# Fitting a nanobody to a helical face of a plant leucine-rich repeat protein

This site mixes aliphatic side chains with charges of both signs along one helix, so a binder has to cover greasy surface without stranding the charged groups beside it. The target is a leucine-rich repeat-containing N-terminal plant-type domain-containing protein from the 50 kb inversion clade of legumes, and the binder is a 113-residue nanobody.

Target sequence: MRLLFFYVFFVGLKPSLATNILGNETDVIALLRFKESISNDPYGVLSSWNASSHFCNWHGITCSIKHQRVQQLSLQQCQLHGTISPYIGNLSFLRTLNLASNSFYGEIPGR

Starting nanobody: DVQLVESGGGLVQPGGSLRLSCAASESISSWLIVAWYRQGPGEQRELVAVIYGDGGTLYADSVKGRFTISRDNAKNMVYLLMSNLRPEDTAVYYCNRFSRSPWGQGTQVTVSS

Predicted structure:
């Protein structure tokens, strides 16, 4: 259960748009930093993580419908090699993280 | 809406250098991410370089070691220093706060032998 209950009460959507802009930047940075920590992606699953589409359309990413914030990051069984970036902790709306059956090494970031 | 105006493009020989500039209509000091993109003839727009609010950078593999992104928060400017230019770098270059509408008009870079 993470931070889902903050709505700016002033004008439900318009201050939320300003908040979504900042949250979009925080989320995309966390995902890009995560991708940077991957040393090998043999199935090319992270190739969709590029600027040609919004991060909510990236492979393995599911966003909340209302806030367009990352709720799920699921990349199980992708044979990814590398470390898990601590920036994943900045995905403040994240409810599900599934990186099972990969070849990550090093320390698992604090949540 | 924020307006971003790209400039500094031109015709250059292979091996040459250009510095692109991006002027923002508002303060960029609070921006956590801003990037340069390019779009070649008949191609999709692709990410070229990113600079984060903490000063960290990310480059496309095709430009690593040749391009340098920087920002000047006091002047509300973002820059792309391009060196050792190749014909395949020919494109319209855009800056953006990360794939957000509206896009600027871009600045044309043409590398021709």
């Amino acid at each position: 259960m993470r931070l889902l209950f903050f709505y700016v009460f002033f004008v439900g959507l318009k201050p939320s748009l300003a908040t979504n802009i900042l949250g979009n930047e925080t989320d995309v940075i966390a995902l890009l930093r995560f991708k940077e920590s991957i040393s090998n992606d043999p199935y090319g699953v992270l190739s969709s993580w590029n600027a040609s589409s919004h991060f909510c359309n990236w492979h393995g990413i599911t966003c909340s419908i209302k806030h367009q914030r990352v709720q799920q990051l699921s990349l199980q069984q992708c044979q990814l090699h590398g470390t898990i970036s601590p920036y994943i902790g900045n995905l403040s709306f994240l409810r599900t993280l599934n990186l099972a059956s990969n070849s990550f090494y090093g320390e698992i970031p604090g949540r | 809406d924020v307006q971003l105006v790209e400039s500094g493009g031109g015709l250059v020989q292979p091996g040459g250098s250009l510095r692109l500039s991006c002027a923002a209509s508002e303060s960029i000091s609070s921006w956590l991410i801003v990037a340069w993109y390019r779009q070649g003839p008949g191609e999709q727009r692709e990410l070229v370089a990113v600079i984060y609010g903490d000063g960290g950078t990310l480059y496309a593999d095709s430009v690593k070691g040749r391009f340098t992104i920087s920002r000047d928060n006091a002047k509300n400017m973002v820059y792309l220093l391009m060196s050792n230019l190749r014909p395949e770098d020919t494109a319209v270059y855009y800056c953006n706060r990360f794939s957000r509408s509206p896009w600027g008009q871009g600045t044309q870079v043409t590398v021709s032998s």

All structures and outcomes here are computed predictions, untested by experiment. Numbering is sequential along each chain and follows no antibody scheme. Each trial modifies the incumbent, the best design so far.

## Trial 1: Gly56Arg

After Gly56Arg, the binder is predicted to bind far more loosely than the starting design. Gly56, in CDR2, just grazes target Arg33. Arginine puts bulk and a like charge there, which may be why no reliable complex emerges. The glycine stays.

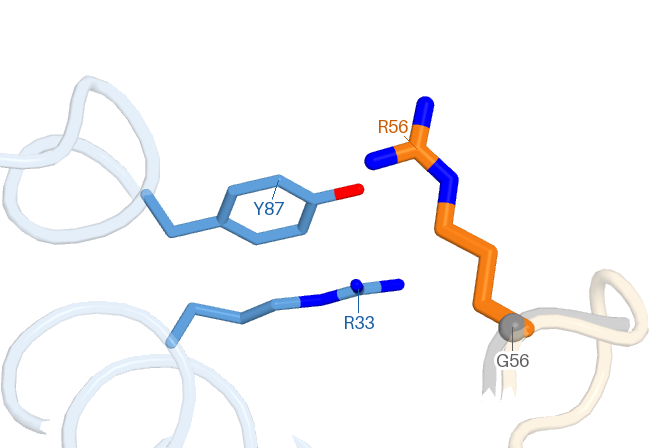
Gly56Arg overlaid on the incumbent's pose near target Arg33 and Tyr87, with the old residue gray, the new orange and the target's blue. These views use one predicted model apiece and draw its polar contacts as dashes; the text counts only contacts that most of the models share.

## Trial 2: Ser30Thr/Arg100Ser

The Ser30Thr/Arg100Ser variant is predicted to bind about as well as the incumbent. CDR1 position 30 makes no lasting contact with either side chain, and CDR3 Arg100 gives up only a light touch on target Ile21 and Glu25. Binder Ser99 also loses its hydrogen bond to the target's Ala51 backbone, apparently at little cost. Neither change is kept.

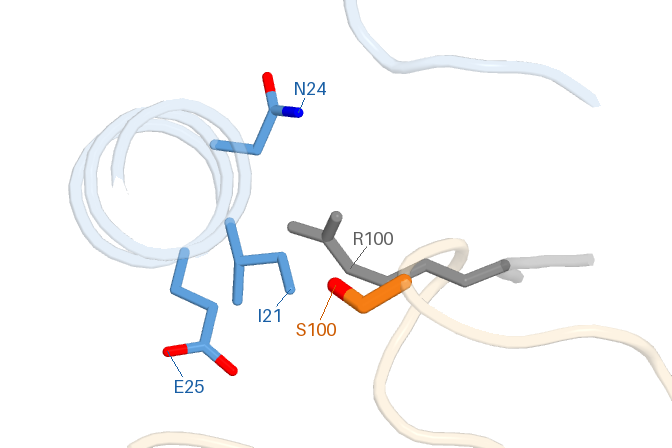
Arg100Ser beside target Ile21, Asn24 and Glu25.

## Trial 3: Ile33Lys/Tyr52Trp

Ile33Lys/Tyr52Trp is expected to weaken binding severely. CDR1 Ile33 rests on target Glu25 and Ile29, while CDR2 Tyr52 lies against target Ile29 and Arg33 and hydrogen-bonds to Glu36. The variant has no dependable placement and is dropped. A partly buried lysine or an oversized indole could be responsible.

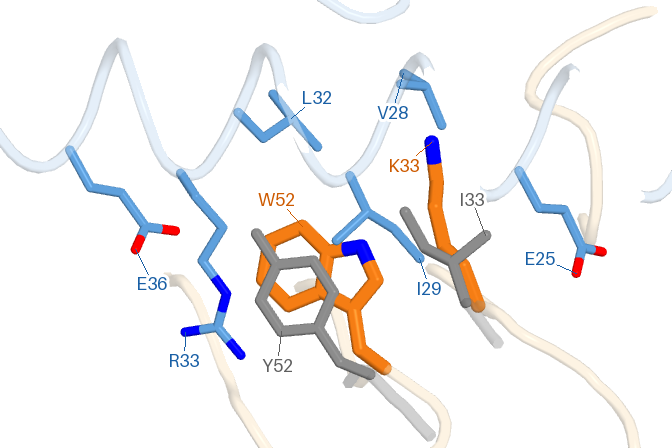
Ile33Lys/Tyr52Trp overlaid on the incumbent's pose, with target Glu25, Ile29, Arg33 and Glu36.

## Trial 4: Tyr52Phe/Leu58Ile

After Tyr52Phe/Leu58Ile, predicted binding is much as before. Phe52 loses the hydrogen bond to target Glu36 but adds target Leu32 to its packing, so the hydroxyl looks dispensable. Ile58, also in CDR2, meets target Leu32 and Glu36 as leucine does, and the binder's own Leu32 picks up target Ile29. The incumbent stands.

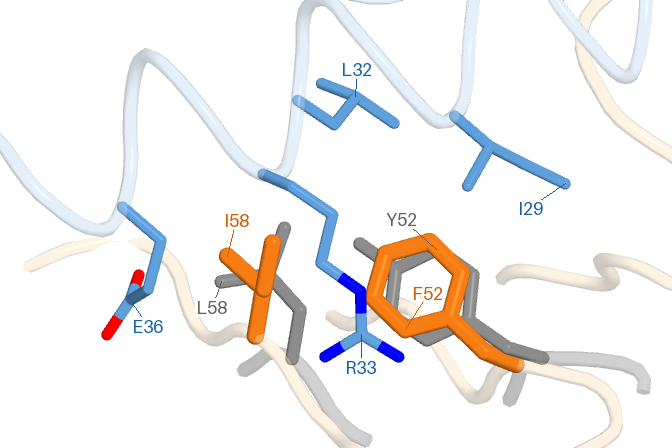
Tyr52Phe/Leu58Ile against target Ile29, Leu32, Arg33 and Glu36.

## Trial 5: Ile33Asn/Asp54Tyr

The Ile33Asn/Asp54Tyr variant binds far worse in the model, finds no convincing pose and is discarded. Asparagine puts a polar amide where Ile33 covers target Ile29. Tyrosine removes the carboxylate with which CDR2 Asp54 salt-bridges target Arg33 and hydrogen-bonds to Tyr87. Either loss might suffice.

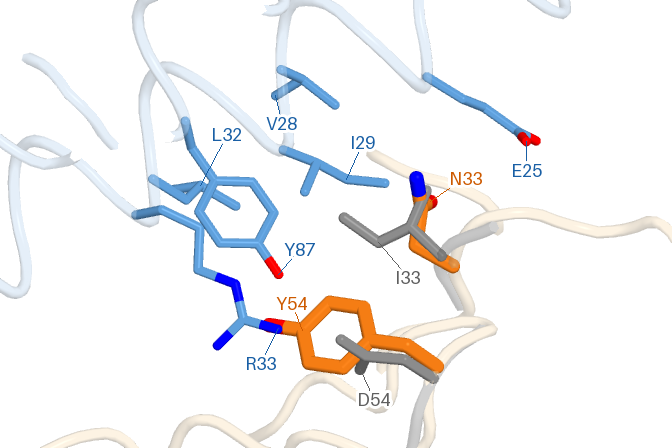
Ile33Asn/Asp54Tyr overlaid on the incumbent's pose, with target Glu25, Ile29, Arg33 and Tyr87.

## Trial 6: Leu32Arg/Tyr52Phe

Leu32Arg/Tyr52Phe is expected to improve binding. CDR1 Leu32 leans on target Leu22 and Glu25, with a backbone hydrogen bond to the latter. Arginine instead forms a salt bridge with target Glu25, hydrogen-bonds to Thr26 and lies along Ile29. Phe52 again trades its bond to target Glu36 for contact with target Leu32, and binder Ser99 loses its bond to target Ala51.

Since Phe52 belongs to a neutral pair in trial 4, the arginine is the likelier source of the gain, though it is not tested alone. This variant becomes the incumbent.

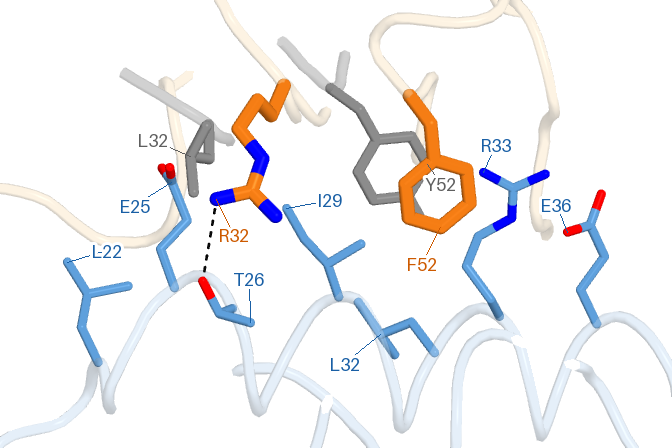
Leu32Arg/Tyr52Phe with target Glu25, Thr26, Ile29, Leu32, Arg33 and Glu36.

## Trial 7: Asp54Val

After Asp54Val, the binder is predicted to hold far more loosely, with no trustworthy pose. Valine is close to aspartate in size but cannot keep the salt bridge to target Arg33, which points to charge as the missing ingredient. Asp54 stays.

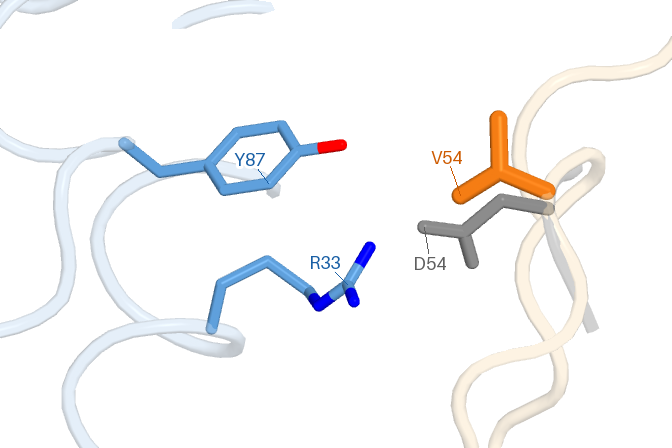
Asp54Val overlaid on the incumbent's pose beside target Arg33 and Tyr87.

## Trial 8: Arg97Leu/Ser99Thr

The Arg97Leu/Ser99Thr variant is predicted to bind far worse and is set aside. In the incumbent's CDR3, Arg97 only brushes target Glu25, its salt-bridge partner at the start, and Ser99 sits against target Leu22. These modest contacts do not explain why the variant lacks a settled pose.

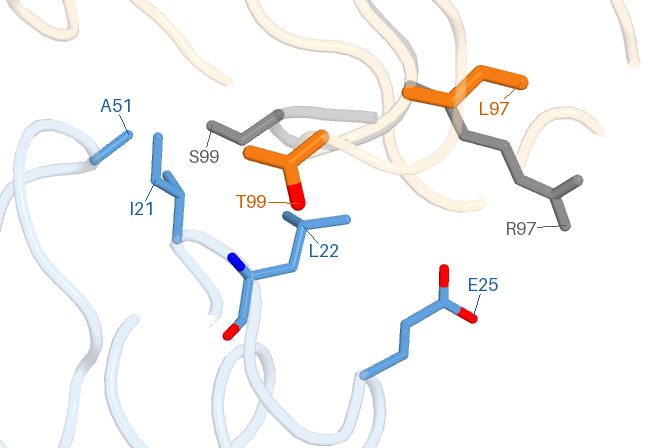
Arg97Leu/Ser99Thr overlaid on the incumbent's pose, with target Ile21, Leu22, Glu25 and Ala51.

## Trial 9: Phe52Asn

Phe52Asn is expected to weaken binding sharply. The phenyl ring spans target Ile29, Leu32 and Arg33, a surface that a small polar amide probably cannot cover. No reliable complex results, and Phe52 is retained.

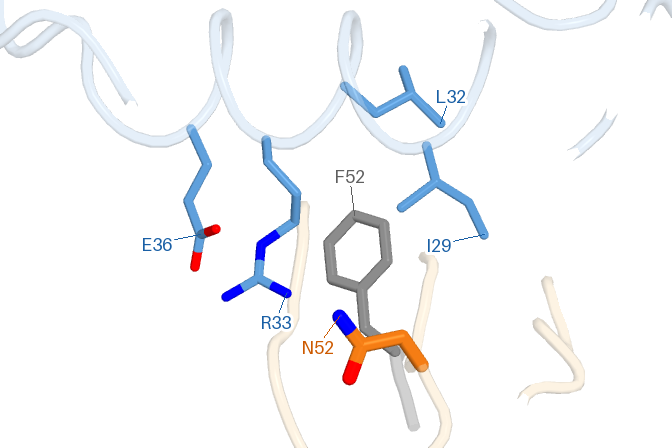
Phe52Asn overlaid on the incumbent's pose, with target Ile29, Leu32, Arg33 and Glu36.

## Trial 10: Asp54Leu

After Asp54Leu, modelled binding is far looser and the binder's placement is uncertain. Like valine, leucine offers target Arg33 no countercharge, and a longer hydrocarbon seems no substitute for the salt bridge. The incumbent is unchanged.

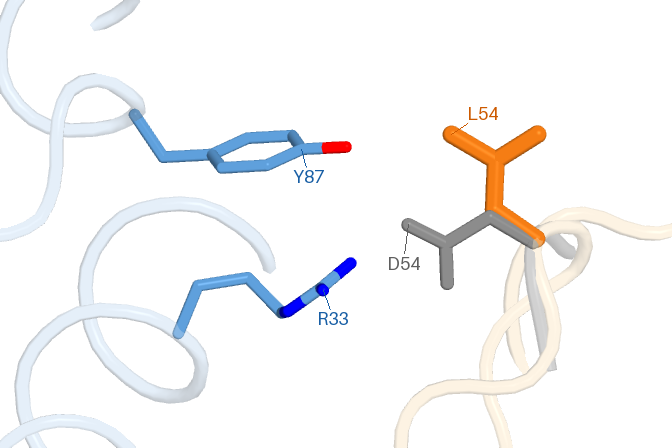
Asp54Leu overlaid on the incumbent's pose beside target Arg33 and Tyr87.

## Trial 11: Thr57Lys/Ser99Gln

The Thr57Lys/Ser99Gln variant is predicted to bind the target better. CDR2 position 57 only skims target Glu36, before and after. Position 99 leaves target Leu22 to lie against target Ala51 and hydrogen-bond to its backbone. Glutamine's longer reach plausibly helps, although lysine near a glutamate could contribute too. Both changes are carried forward.

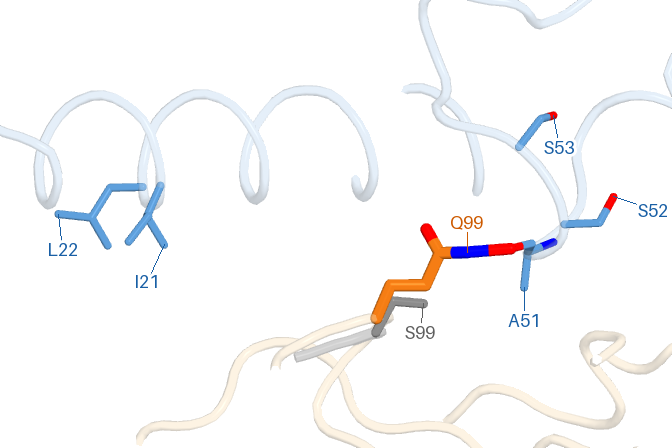
Ser99Gln with target Ile21, Leu22, Ala51, Ser52 and Ser53.

## Trial 12: Phe98Trp

Phe98Trp is expected to improve binding. This CDR3 residue keeps its contacts with target Val28 and Leu32 and now also reaches target Trp58, suggesting that the larger ring fills the hydrophobic patch more completely. In the framework, Gln44 gains contact with target Ser52 while Leu47 leaves target Ala51. Trp98 joins the incumbent.

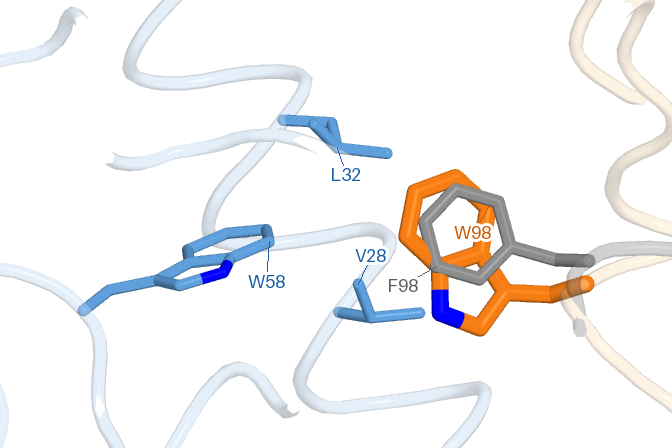
Phe98Trp against target Val28, Leu32 and Trp58.

## Trial 13: Arg32Leu/Leu58Lys

After Arg32Leu/Leu58Lys, the binder is predicted to bind far more loosely. Restoring leucine forfeits Arg32's polar bonds to target Glu25 and Thr26. Lys58 might pair with target Glu36, but it also brings charge to target Leu32. With no credible pose and two changes at once, the cause stays open, and neither is kept.

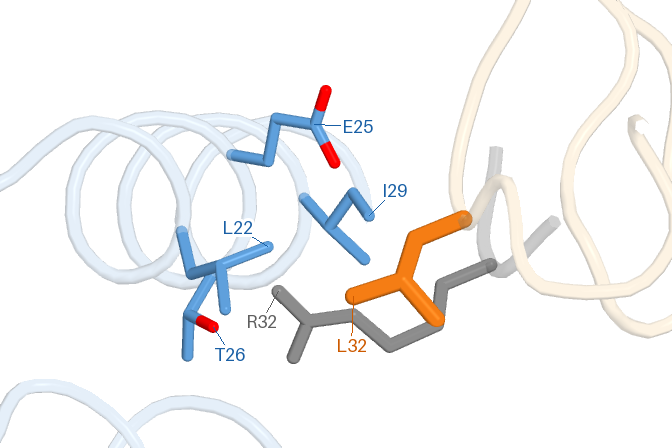
Arg32Leu with target Leu22, Glu25, Thr26 and Ile29.

## Trial 14: Arg32Tyr/Phe52Gln

The Arg32Tyr/Phe52Gln variant binds far worse in the model, has no well-defined placement and is dropped. It gives up both the salt bridge to target Glu25 and the ring over target Ile29, Leu32 and Arg33. Judging by Phe52Asn, the amide alone could be very costly.

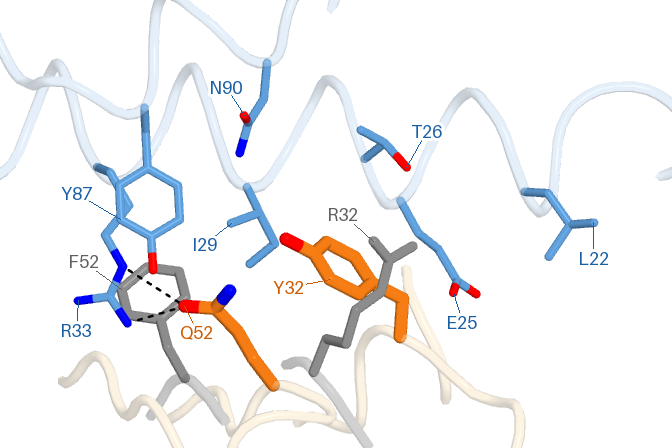
Arg32Tyr/Phe52Gln with target Glu25, Thr26, Ile29, Arg33 and Tyr87.

## Trial 15: Phe52Glu/Arg100Tyr

Phe52Glu/Arg100Tyr is expected to weaken binding greatly. Glutamate puts charge on the nonpolar surface around target Ile29 and Leu32. Binder Arg100 by now salt-bridges target Glu25, so replacing it may cost more than in trial 2. The variant cannot be placed reliably, and the incumbent stands.

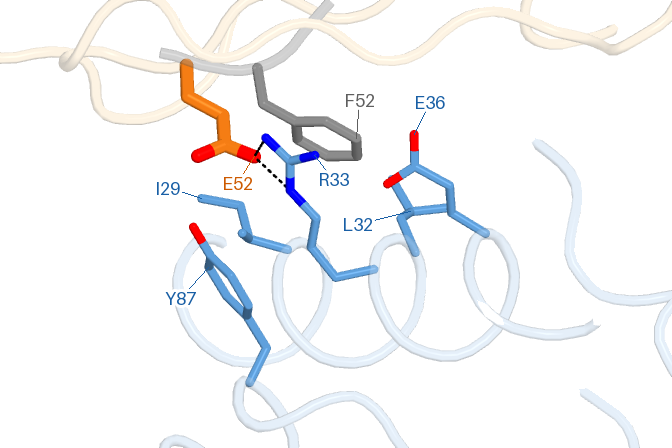
Phe52Glu with target Ile29, Leu32, Arg33, Glu36 and Tyr87.

## Trial 16: Arg32Tyr/Gly56Ala

After Arg32Tyr/Gly56Ala, predicted binding is looser. Tyr32 still covers target Ile29 but loses arginine's contacts with target Glu25 and Thr26. Ala56, like glycine, hardly reaches target Arg33 and Glu36, while binder Asp54 loses its hydrogen bond to target Tyr87. The missing polar bonds probably account for the decline, and neither change is kept.

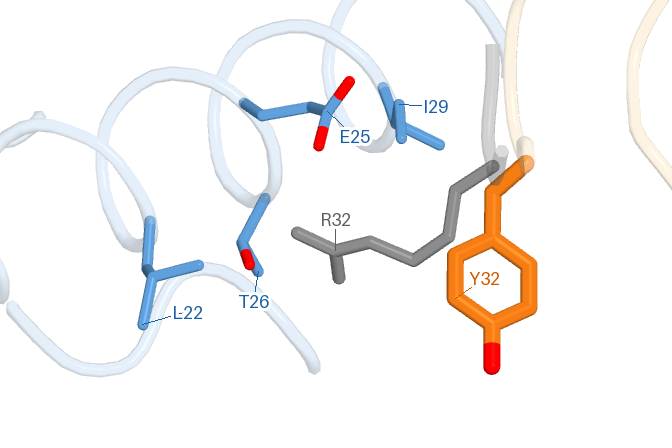
Arg32Tyr with target Leu22, Glu25, Thr26 and Ile29.

## Leu32Arg/Tyr52Phe/Thr57Lys/Phe98Trp/Ser99Gln

The best design combines the changes from trials 6, 11 and 12. It is predicted to bind far better than the starting nanobody, with moderate confidence in the modelled interface.

Final sequence: DVQLVESGGGLVQPGGSLRLSCAASESISSWRIVAWYRQGPGEQRELVAVIFGDGGKLYADSVKGRFTISRDNAKNMVYLLMSNLRPEDTAVYYCNRWQRSPWGQGTQVTVSS

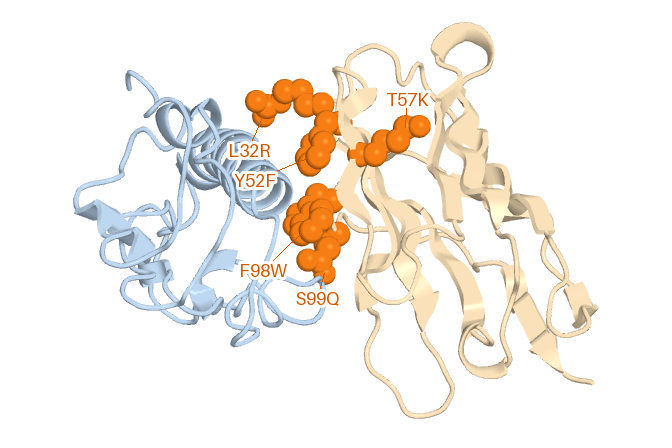
The final complex, with the target pale blue, the binder pale orange and the side chains that differ from the start as orange spheres.

## What this target wants

The predictions favor a hydrophobic center flanked by complementary charges. At the center, the binder does best with Trp98 over target Val28, Leu32 and Trp58, and with a phenyl ring at 52 over target Ile29, Leu32 and Arg33. Aliphatic residues at binder positions 33 and 58 complete that surface, though neither is varied alone.

On the flanks, the models favor binder Asp54 facing target Arg33 and Tyr87, and binder Arg32 facing target Glu25 and Thr26, with Arg100 also pairing with that glutamate. Binder Gln99, Tyr37 and Gln44 meet the target's Ala51–Ser52 loop.

The clearest things to avoid are a hydrophobic replacement for Asp54, a small polar residue at 52 and arginine at 56. Paired changes also caution, less directly, against polar residues at 33, lysine at 58 and removing the arginine at 32 or 97.